A phenylalanine at the end of a helix, followed by a second in the adjoining loop, marks the binding site on NusB, a transcription antitermination factor from Alphaproteobacteria. The binder is a 63-residue minibinder. All structures and binding effects described here are computed, and none is measured.

Target sequence: MEEKKVSGYRKKSAARLAAVQVLYTKKMLDLSDEEALTNFQEHFLGKNLGESSAIKPDSAFLRLLVSGVCVRDKQLLELIEPNLIETWKIDRVDPIILNIIKCAVLEFLTFPEVDTPIIISEYLDVTHAFFDKKEVGFVNGILNKIGSIIRPSEEYNVPLN

Starting binder: SKEVLLQLLKYVYTVAKDKGIRGITKDLLKRIEDFEENLDEYSKEEMREMLREMFDLIAEELQ

Computed backbone of the complex, before any changes:
């Protein structure tokens, strides 16, 4: 019982990490959505003999994230770009960072059943997979900012200072 | 983790090579293998720089 529940949660976390990677390779290699997903699922996941411990992503959720980002790309950029600080301009943001933010913002918009703190925490973990403290701090700041704009009904009691 | 970055590097190399991207050379493979053998000696930033290098090489060829 409890083990199945944890496995499902871990499969969704793995899908978030995978989606960021799929979007990266899609852009890098100029692939269609289907090519990028198929190559990743067949060649990375299906043939990843690194073995045992790798949790396979939730396939449906992975597809929803990748397709959702691609379909809404313009909308996502319009939400992200105004909230970037000067040193992290859109054309200088690492593509992996941008994909992390896009996936998180997509979840803010389209997955109301997942609480904002959970979404942020998940994408900070994804950020930490590829980056260090500075980038994690940057992503934390922008996701809290955009999250409060998209989900004002989930407002945190942010201390006034 | 650096292991996630290493897996991404290897994956990108493999797909690009299979698609015939000529800028993806044996020298890059040897550098990826060096990362794998000496992971503790390299920063995540150094590994991401190789991803950017591959990105630039692939972009040049696809234009």
């Amino acid at each position: 019982m409890e083990e199945k529940k944890v496995s499902g949660y871990r499969k969704k976390s793995a899908a978030r990490l995978a989606a960021v990677q799929v979007l990266y390779t899609k852009k890098m290699l100029d692939l269609s959505d289907e090519e990028a997903l198929t190559n990743f699922q067949e060649h990375f996941l299906g043939k990843n003999l690194g073995e045992s411990s790798a949790i396979k992503p939730d396939s449906a959720f992975l597809r929803l994230l990748v397709s959702g980002v691609c379909v809404r790309d313009k909308q996502l950029l319009e939400l992200i770009e105004p909230n970037l600080i000067e040193t992290w301009k859109i054309d200088r943001v690492d593509p992996i960072i941008l994909n992390i933010i896009k996936c998180a913002v997509l979840e803010f918009l389209t997955f109301p059943e997942v609480d904002t703190p959970i979404i942020i925490s998940e994408y900070l973990d994804v950020t930490h997979a590829f980056f260090d403290k500075k980038e994690v701090g940057f992503v934390n700041g922008i996701l809290n900012k955009i999250g409060s704009i998209i989900r004002p009904s989930e407002e945190y009691n942010v201390p006034l200072n | 983790s650096k292991e996630v970055l290493l897996q991404l590097l290897k994956y990108v190399y493999t797909v690009a090579k299979d698609k015939g991207i000529r800028g993806i050379t044996k020298d890059l493979l040897k550098r990826i293998e060096d990362f794998e053998e000496n992971l503790d000696e390299y920063s995540k930033e150094e590994m991401r720089e190789m991803l950017r290098e591959m990105f630039d090489l692939i972009a040049e060829e696809l234009q």

The binder's helix 1 runs from that phenylalanine, target F130, across Q21 and T25 to L29. Its helix 3 meets target F131 and D132 near one end and M28 and L29 near the other. Each trial mutates the template, the best design so far, and is compared with it.

## Trial 1: R48F

R48F is far inferior by the score. In helix 3, binder R48 packs against target F131 and hydrogen-bonds to the backbone of F130. Phenylalanine keeps the packing but has no side-chain donor, and nearby binder K44 also loses its contacts with F131. This helix end seems to need a polar partner as well as a covering surface.

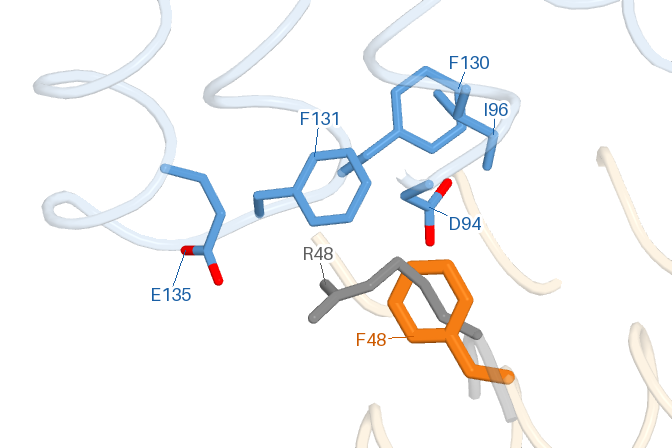
R48F beside target F130 and F131, with the old side chain gray, the new one orange and target residues blue. The close-ups each come from a single predicted structure, whose polar contacts are dashed; some don't hold up in repeat predictions, and the text doesn't count them.

## Trial 2: L5K

The score puts L5K far below the template. Binder L5, early in helix 1, lies against target F130. With lysine there, the binder cannot be placed with confidence, so no new contacts can be described. Burying a charge at this hydrophobic contact is a plausible cause.

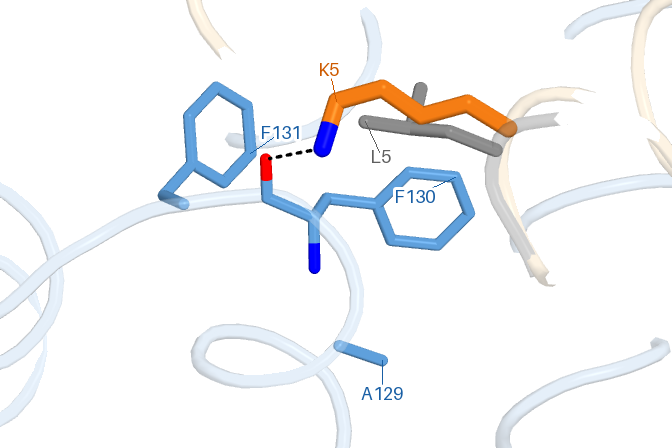
L5K near target A129, F130 and F131.

## Trial 3: K44N

K44N also proves far inferior. From helix 3, binder K44 hydrogen-bonds to the backbone of target H128 and F131, packs against F131 and forms a salt bridge with D132. The shorter, neutral asparagine only grazes F130 and D132, suggesting that reach, charge or both matter here.

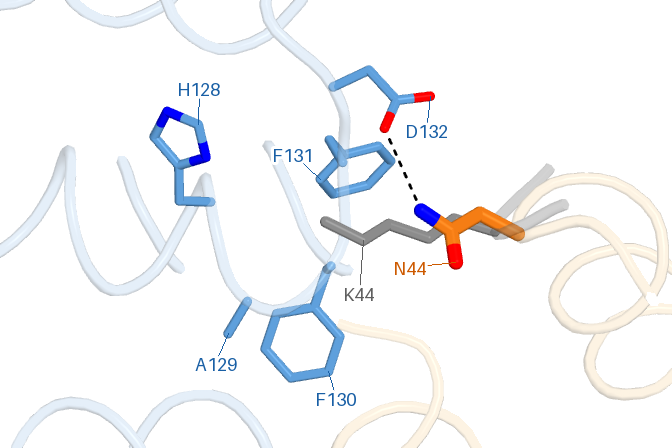
K44N with target H128, F131 and D132.

## Trial 4: V4M

With V4M, the design is far inferior by the score. Binder V4 sits in helix 1 against target L17, A129 and F130. Methionine keeps L17 and A129 but loses F130, while binder L51 loses target Y24. A long, flexible side chain may fit this spot less well than a compact, branched one.

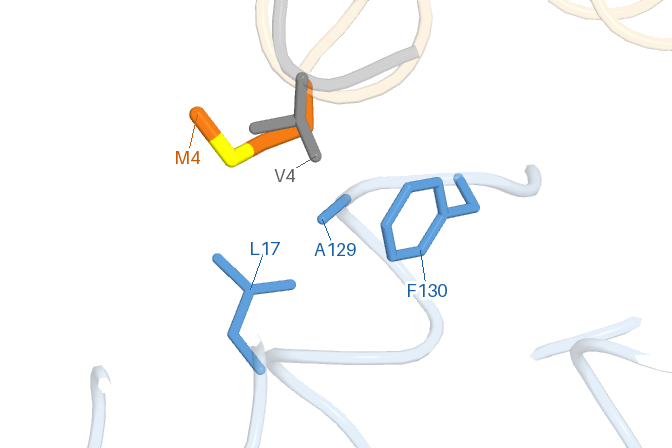
V4M among target L17, A129 and F130.

## Trial 5: V15I/K44N

V15I/K44N is far inferior to the template. Isoleucine at binder position 15, in helix 1, keeps valine's contact with target L29 and adds N39. Binder N44 hydrogen-bonds to target D132 this time, but lacks lysine's salt bridge and backbone bonds. Since K44N alone incurs a large loss, the pair says little about V15I.

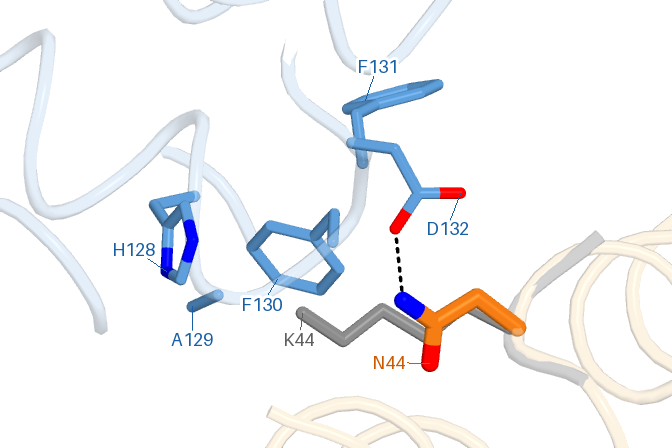
K44N beside target H128, F131 and D132.

## Trial 6: L5I/V15A

L5I/V15A is superior by the score and becomes the template. Binder I5 preserves the hydrophobic contact with target F130. Where binder V15 packs against target L29, alanine only brushes T25, L29 and N39. Elsewhere, binder V12 gains target Y24, and binder T14 and D18 reach H43, the latter by a hydrogen bond. A smaller residue may let helix 1 settle differently, but neither mutation is tested alone.

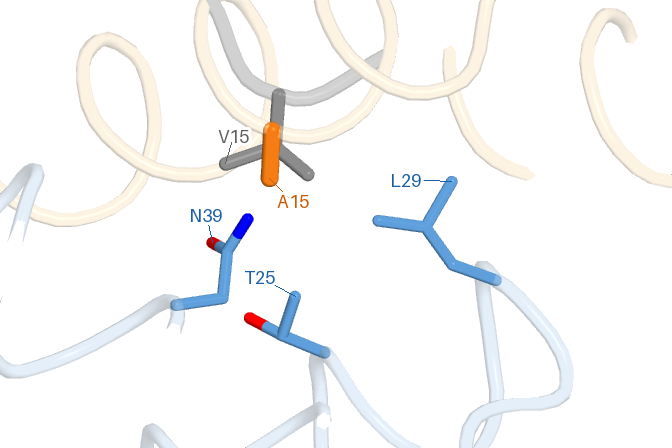
V15A facing target T25, L29 and N39.

## Trial 7: F55Q

F55Q yields a superior design and is carried forward with L5I/V15A. In helix 3, binder F55 packs against target K27 and M28, whereas glutamine keeps only M28. Binder Y11 gains target Q21 and V22 while losing a hydrogen bond to the F40 backbone, and binder V12 gains T25. Removing the rigid ring may allow helix 1 to seat more closely.

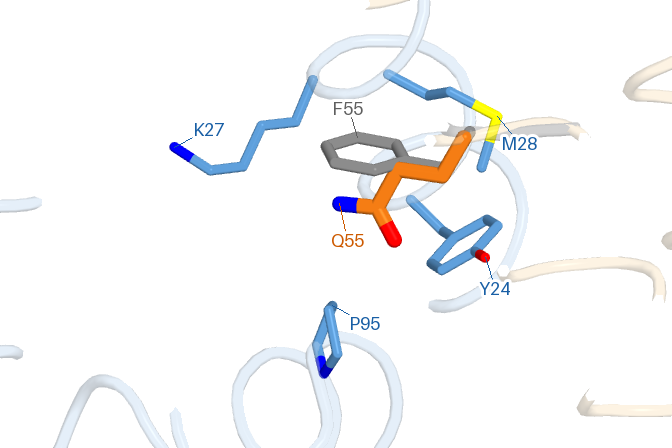
F55Q with target Y24, K27 and M28.

## Trial 8: Q7D

Q7D is level with the template by the score and is not kept. Binder Q7, in helix 1, rests against target F44. Aspartate instead touches H43 and K47, making a hydrogen bond with the first and a salt bridge with the second. These gains may just offset the lost packing and the cost of stripping water from charged groups.

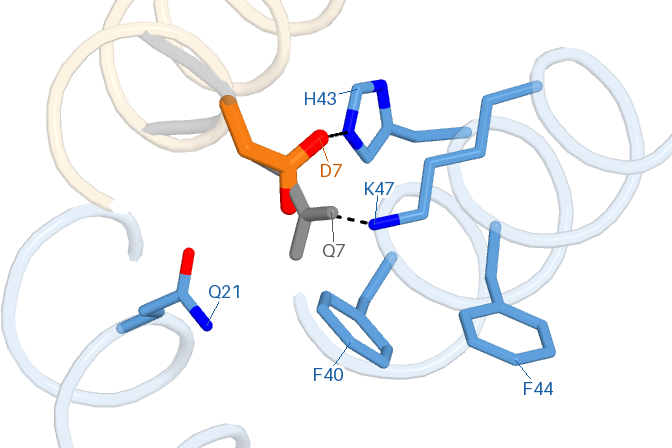
Q7D near target H43, F44 and K47.

## Trial 9: K44I/I58F

By the score, K44I/I58F is far inferior. Binder I44 only skims target F130, giving up lysine's polar bonds, and binder E45 now lies close to the like charge of target D132. Later in helix 3, binder F58 touches target M28 and L29 just as isoleucine does. The earlier K44N result makes the missing lysine the likelier cause, though I58F could contribute.

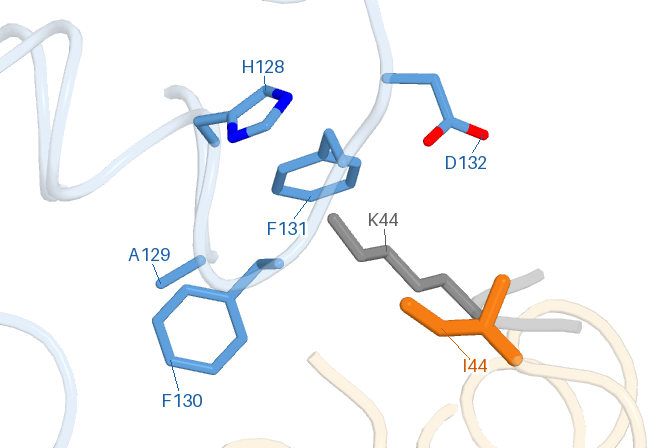
K44I with target F130, F131 and D132.

## Trial 10: Y11I/E37K

Y11I/E37K leaves the score about unchanged, and the template stands. Binder Y11, midway along helix 1, touches target Q21, V22, T25, N39, F40 and F44 and hydrogen-bonds to the A36 backbone. Isoleucine meets only F40 and H43. Binder position 37, in helix 2, has no lasting target contact with either residue. The contacts do not explain why so much can be lost at so little cost.

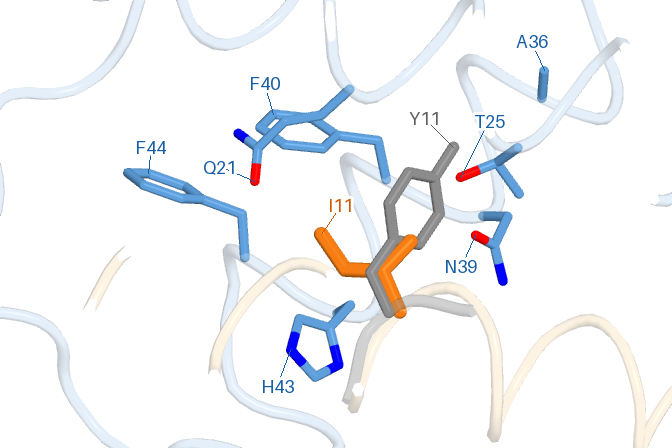
Y11I among target Q21, T25, N39, F40 and H43.

## Trial 11: V4I/K17Q

The pair V4I/K17Q scores about the same as the template and is set aside. Binder I4 retains valine's contacts with target L17, A129 and F130, so the extra carbon seems to be accommodated. Binder position 17, in helix 1, makes no steady contact as lysine or glutamine.

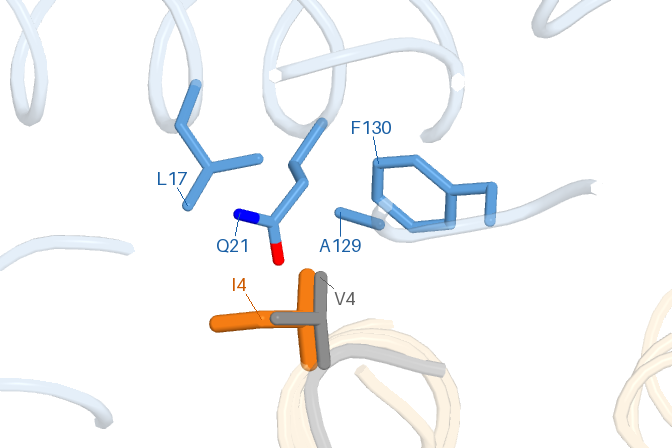
V4I against target L17, A129 and F130.

## Trial 12: L8A/Y11F

L8A/Y11F comes out far inferior. In helix 1, binder L8 spans target Q21, Y24 and F130, but alanine reaches only F130. Binder F11 keeps most of tyrosine's packing, trades target F44 for H43 and loses the hydrogen bond to A36. Because that bond also disappears in trial 10 without evident harm, a cavity left by L8A is the more likely cause, although it is not isolated.

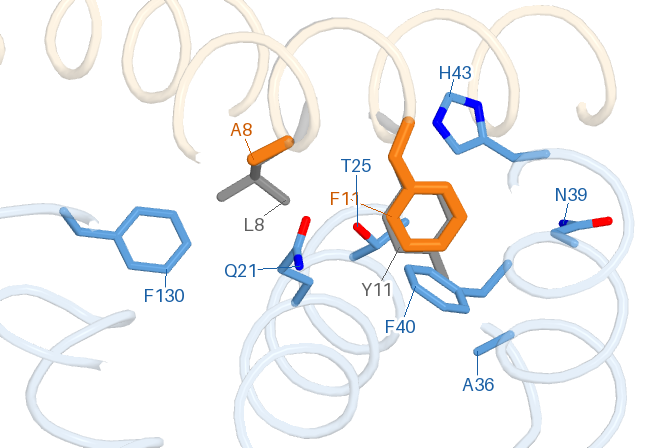
Y11F and L8A with target Q21, T25, F40 and F130.

## Trial 13: V4I

V4I alone is neither superior nor inferior by the score, and valine stays. Isoleucine again meets target L17, A129 and F130. Both residues branch at the beta carbon, unlike methionine, which supports the idea that shape matters at this position.

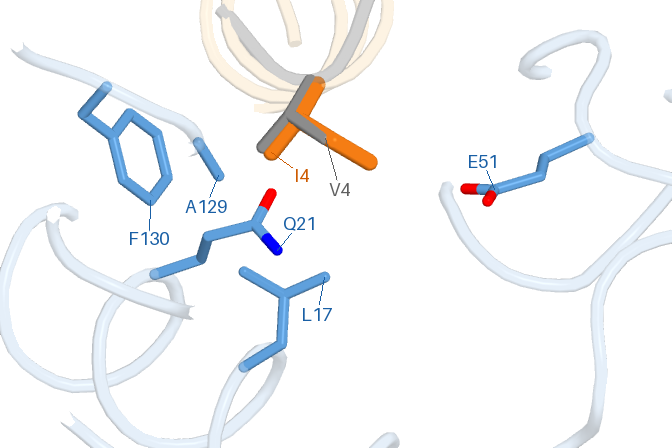
V4I beside target L17, Q21, A129 and F130.

## Trial 14: D18L

D18L makes little difference to the score and is not adopted. Late in helix 1, binder D18 hydrogen-bonds to target N39 in the current template, whereas leucine makes only glancing contact. The bond seems to add little, perhaps because water can satisfy the same groups.

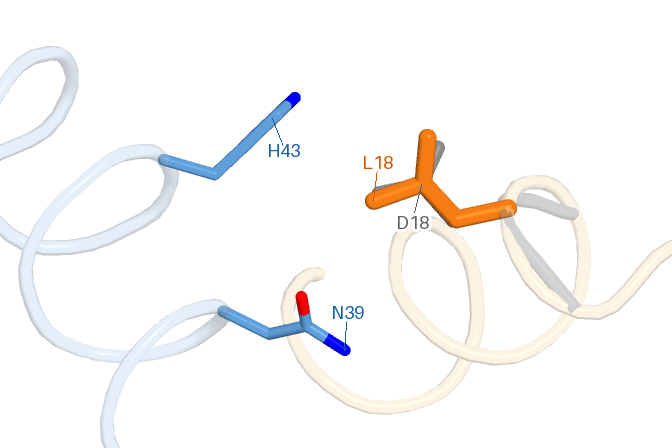
D18L near target N39 and H43.

## Trial 15: A15V/I58E

A15V/I58E is far inferior by the score. The restored binder V15 packs against target L29, L31 and N39, but binder K19 and I21 lose their hold on L29. Binder E58 keeps L29 and loses M28, bringing a charge to a hydrophobic patch. Crowding at position 15, the charge at 58 or both could be responsible.

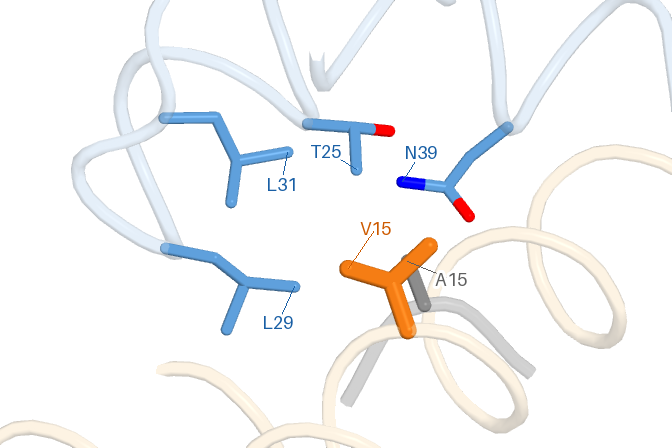
A15V with target T25, L29, L31 and N39.

## Trial 16: V4M/I21F

V4M/I21F gives a far inferior design. Binder F21, in the loop after helix 1, touches target L29 as isoleucine does. Binder M4 keeps all of valine's partners here, so losing target F130 cannot explain both methionine results. Binder Y11, however, loses target Q21, V22 and its bond to A36, and hydrogen-bonds to N39 instead. Methionine may disturb the seating of helix 1, though I21F may share the responsibility.

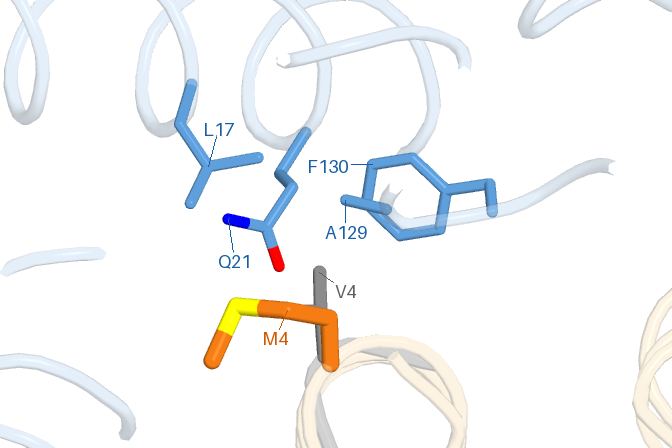
V4M near target L17, Q21, A129 and F130.

## Trial 17: A16V

A16V is inferior by the score. Both residues pack against target L29 from helix 1. With valine, binder Q7 gains target L49, but binder V12 loses T25 and binder I21 loses L29. The added bulk probably pushes neighboring residues away from the target.

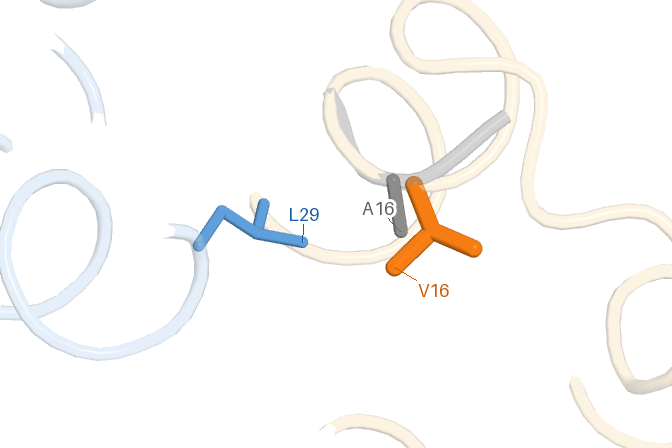
A16V against target L29.

## The final design

The best design is the template from trial 7, carrying L5I/V15A/F55Q. It is far superior to the starting binder by the score, and its interface is predicted with confidence.

Final binder: SKEVILQLLKYVYTAAKDKGIRGITKDLLKRIEDFEENLDEYSKEEMREMLREMQDLIAEELQ

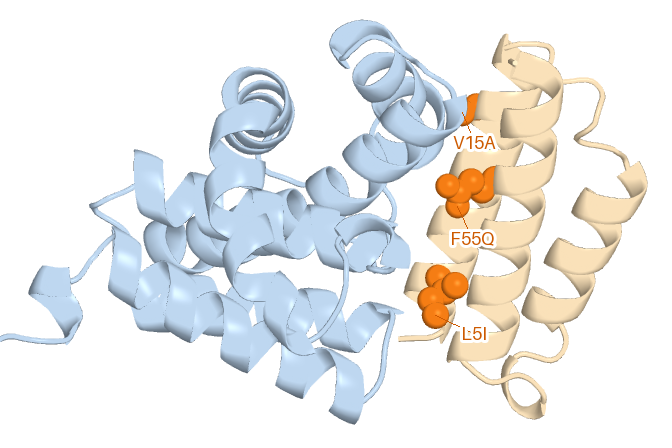
The final complex, with the target pale blue, the binder pale orange and side chains that differ from the start as orange spheres.

## What this target wants

The predictions favor hydrophobic side chains from helix 1 around target F130: valine or isoleucine at binder position 4, isoleucine or leucine at 5 and probably leucine at 8. From helix 3, they favor long, positive hydrogen-bond donors, with binder K44 and R48 engaging the target backbone at H128, F130 and F131, and K44 pairing with D132.

Around target M28 and L29, modest size appears to suit the binder: alanine at 16 and perhaps 15, glutamine in preference to phenylalanine at 55, and probably a hydrophobic residue at 58. Binder positions 7 and 18 tolerate the changes tried, and position 11 accepts isoleucine alongside E37K, despite tyrosine's broad contact.

The computed results argue against methionine at binder position 4, lysine at 5, valine at 16, and giving up K44 or R48 for the neutral residues tried.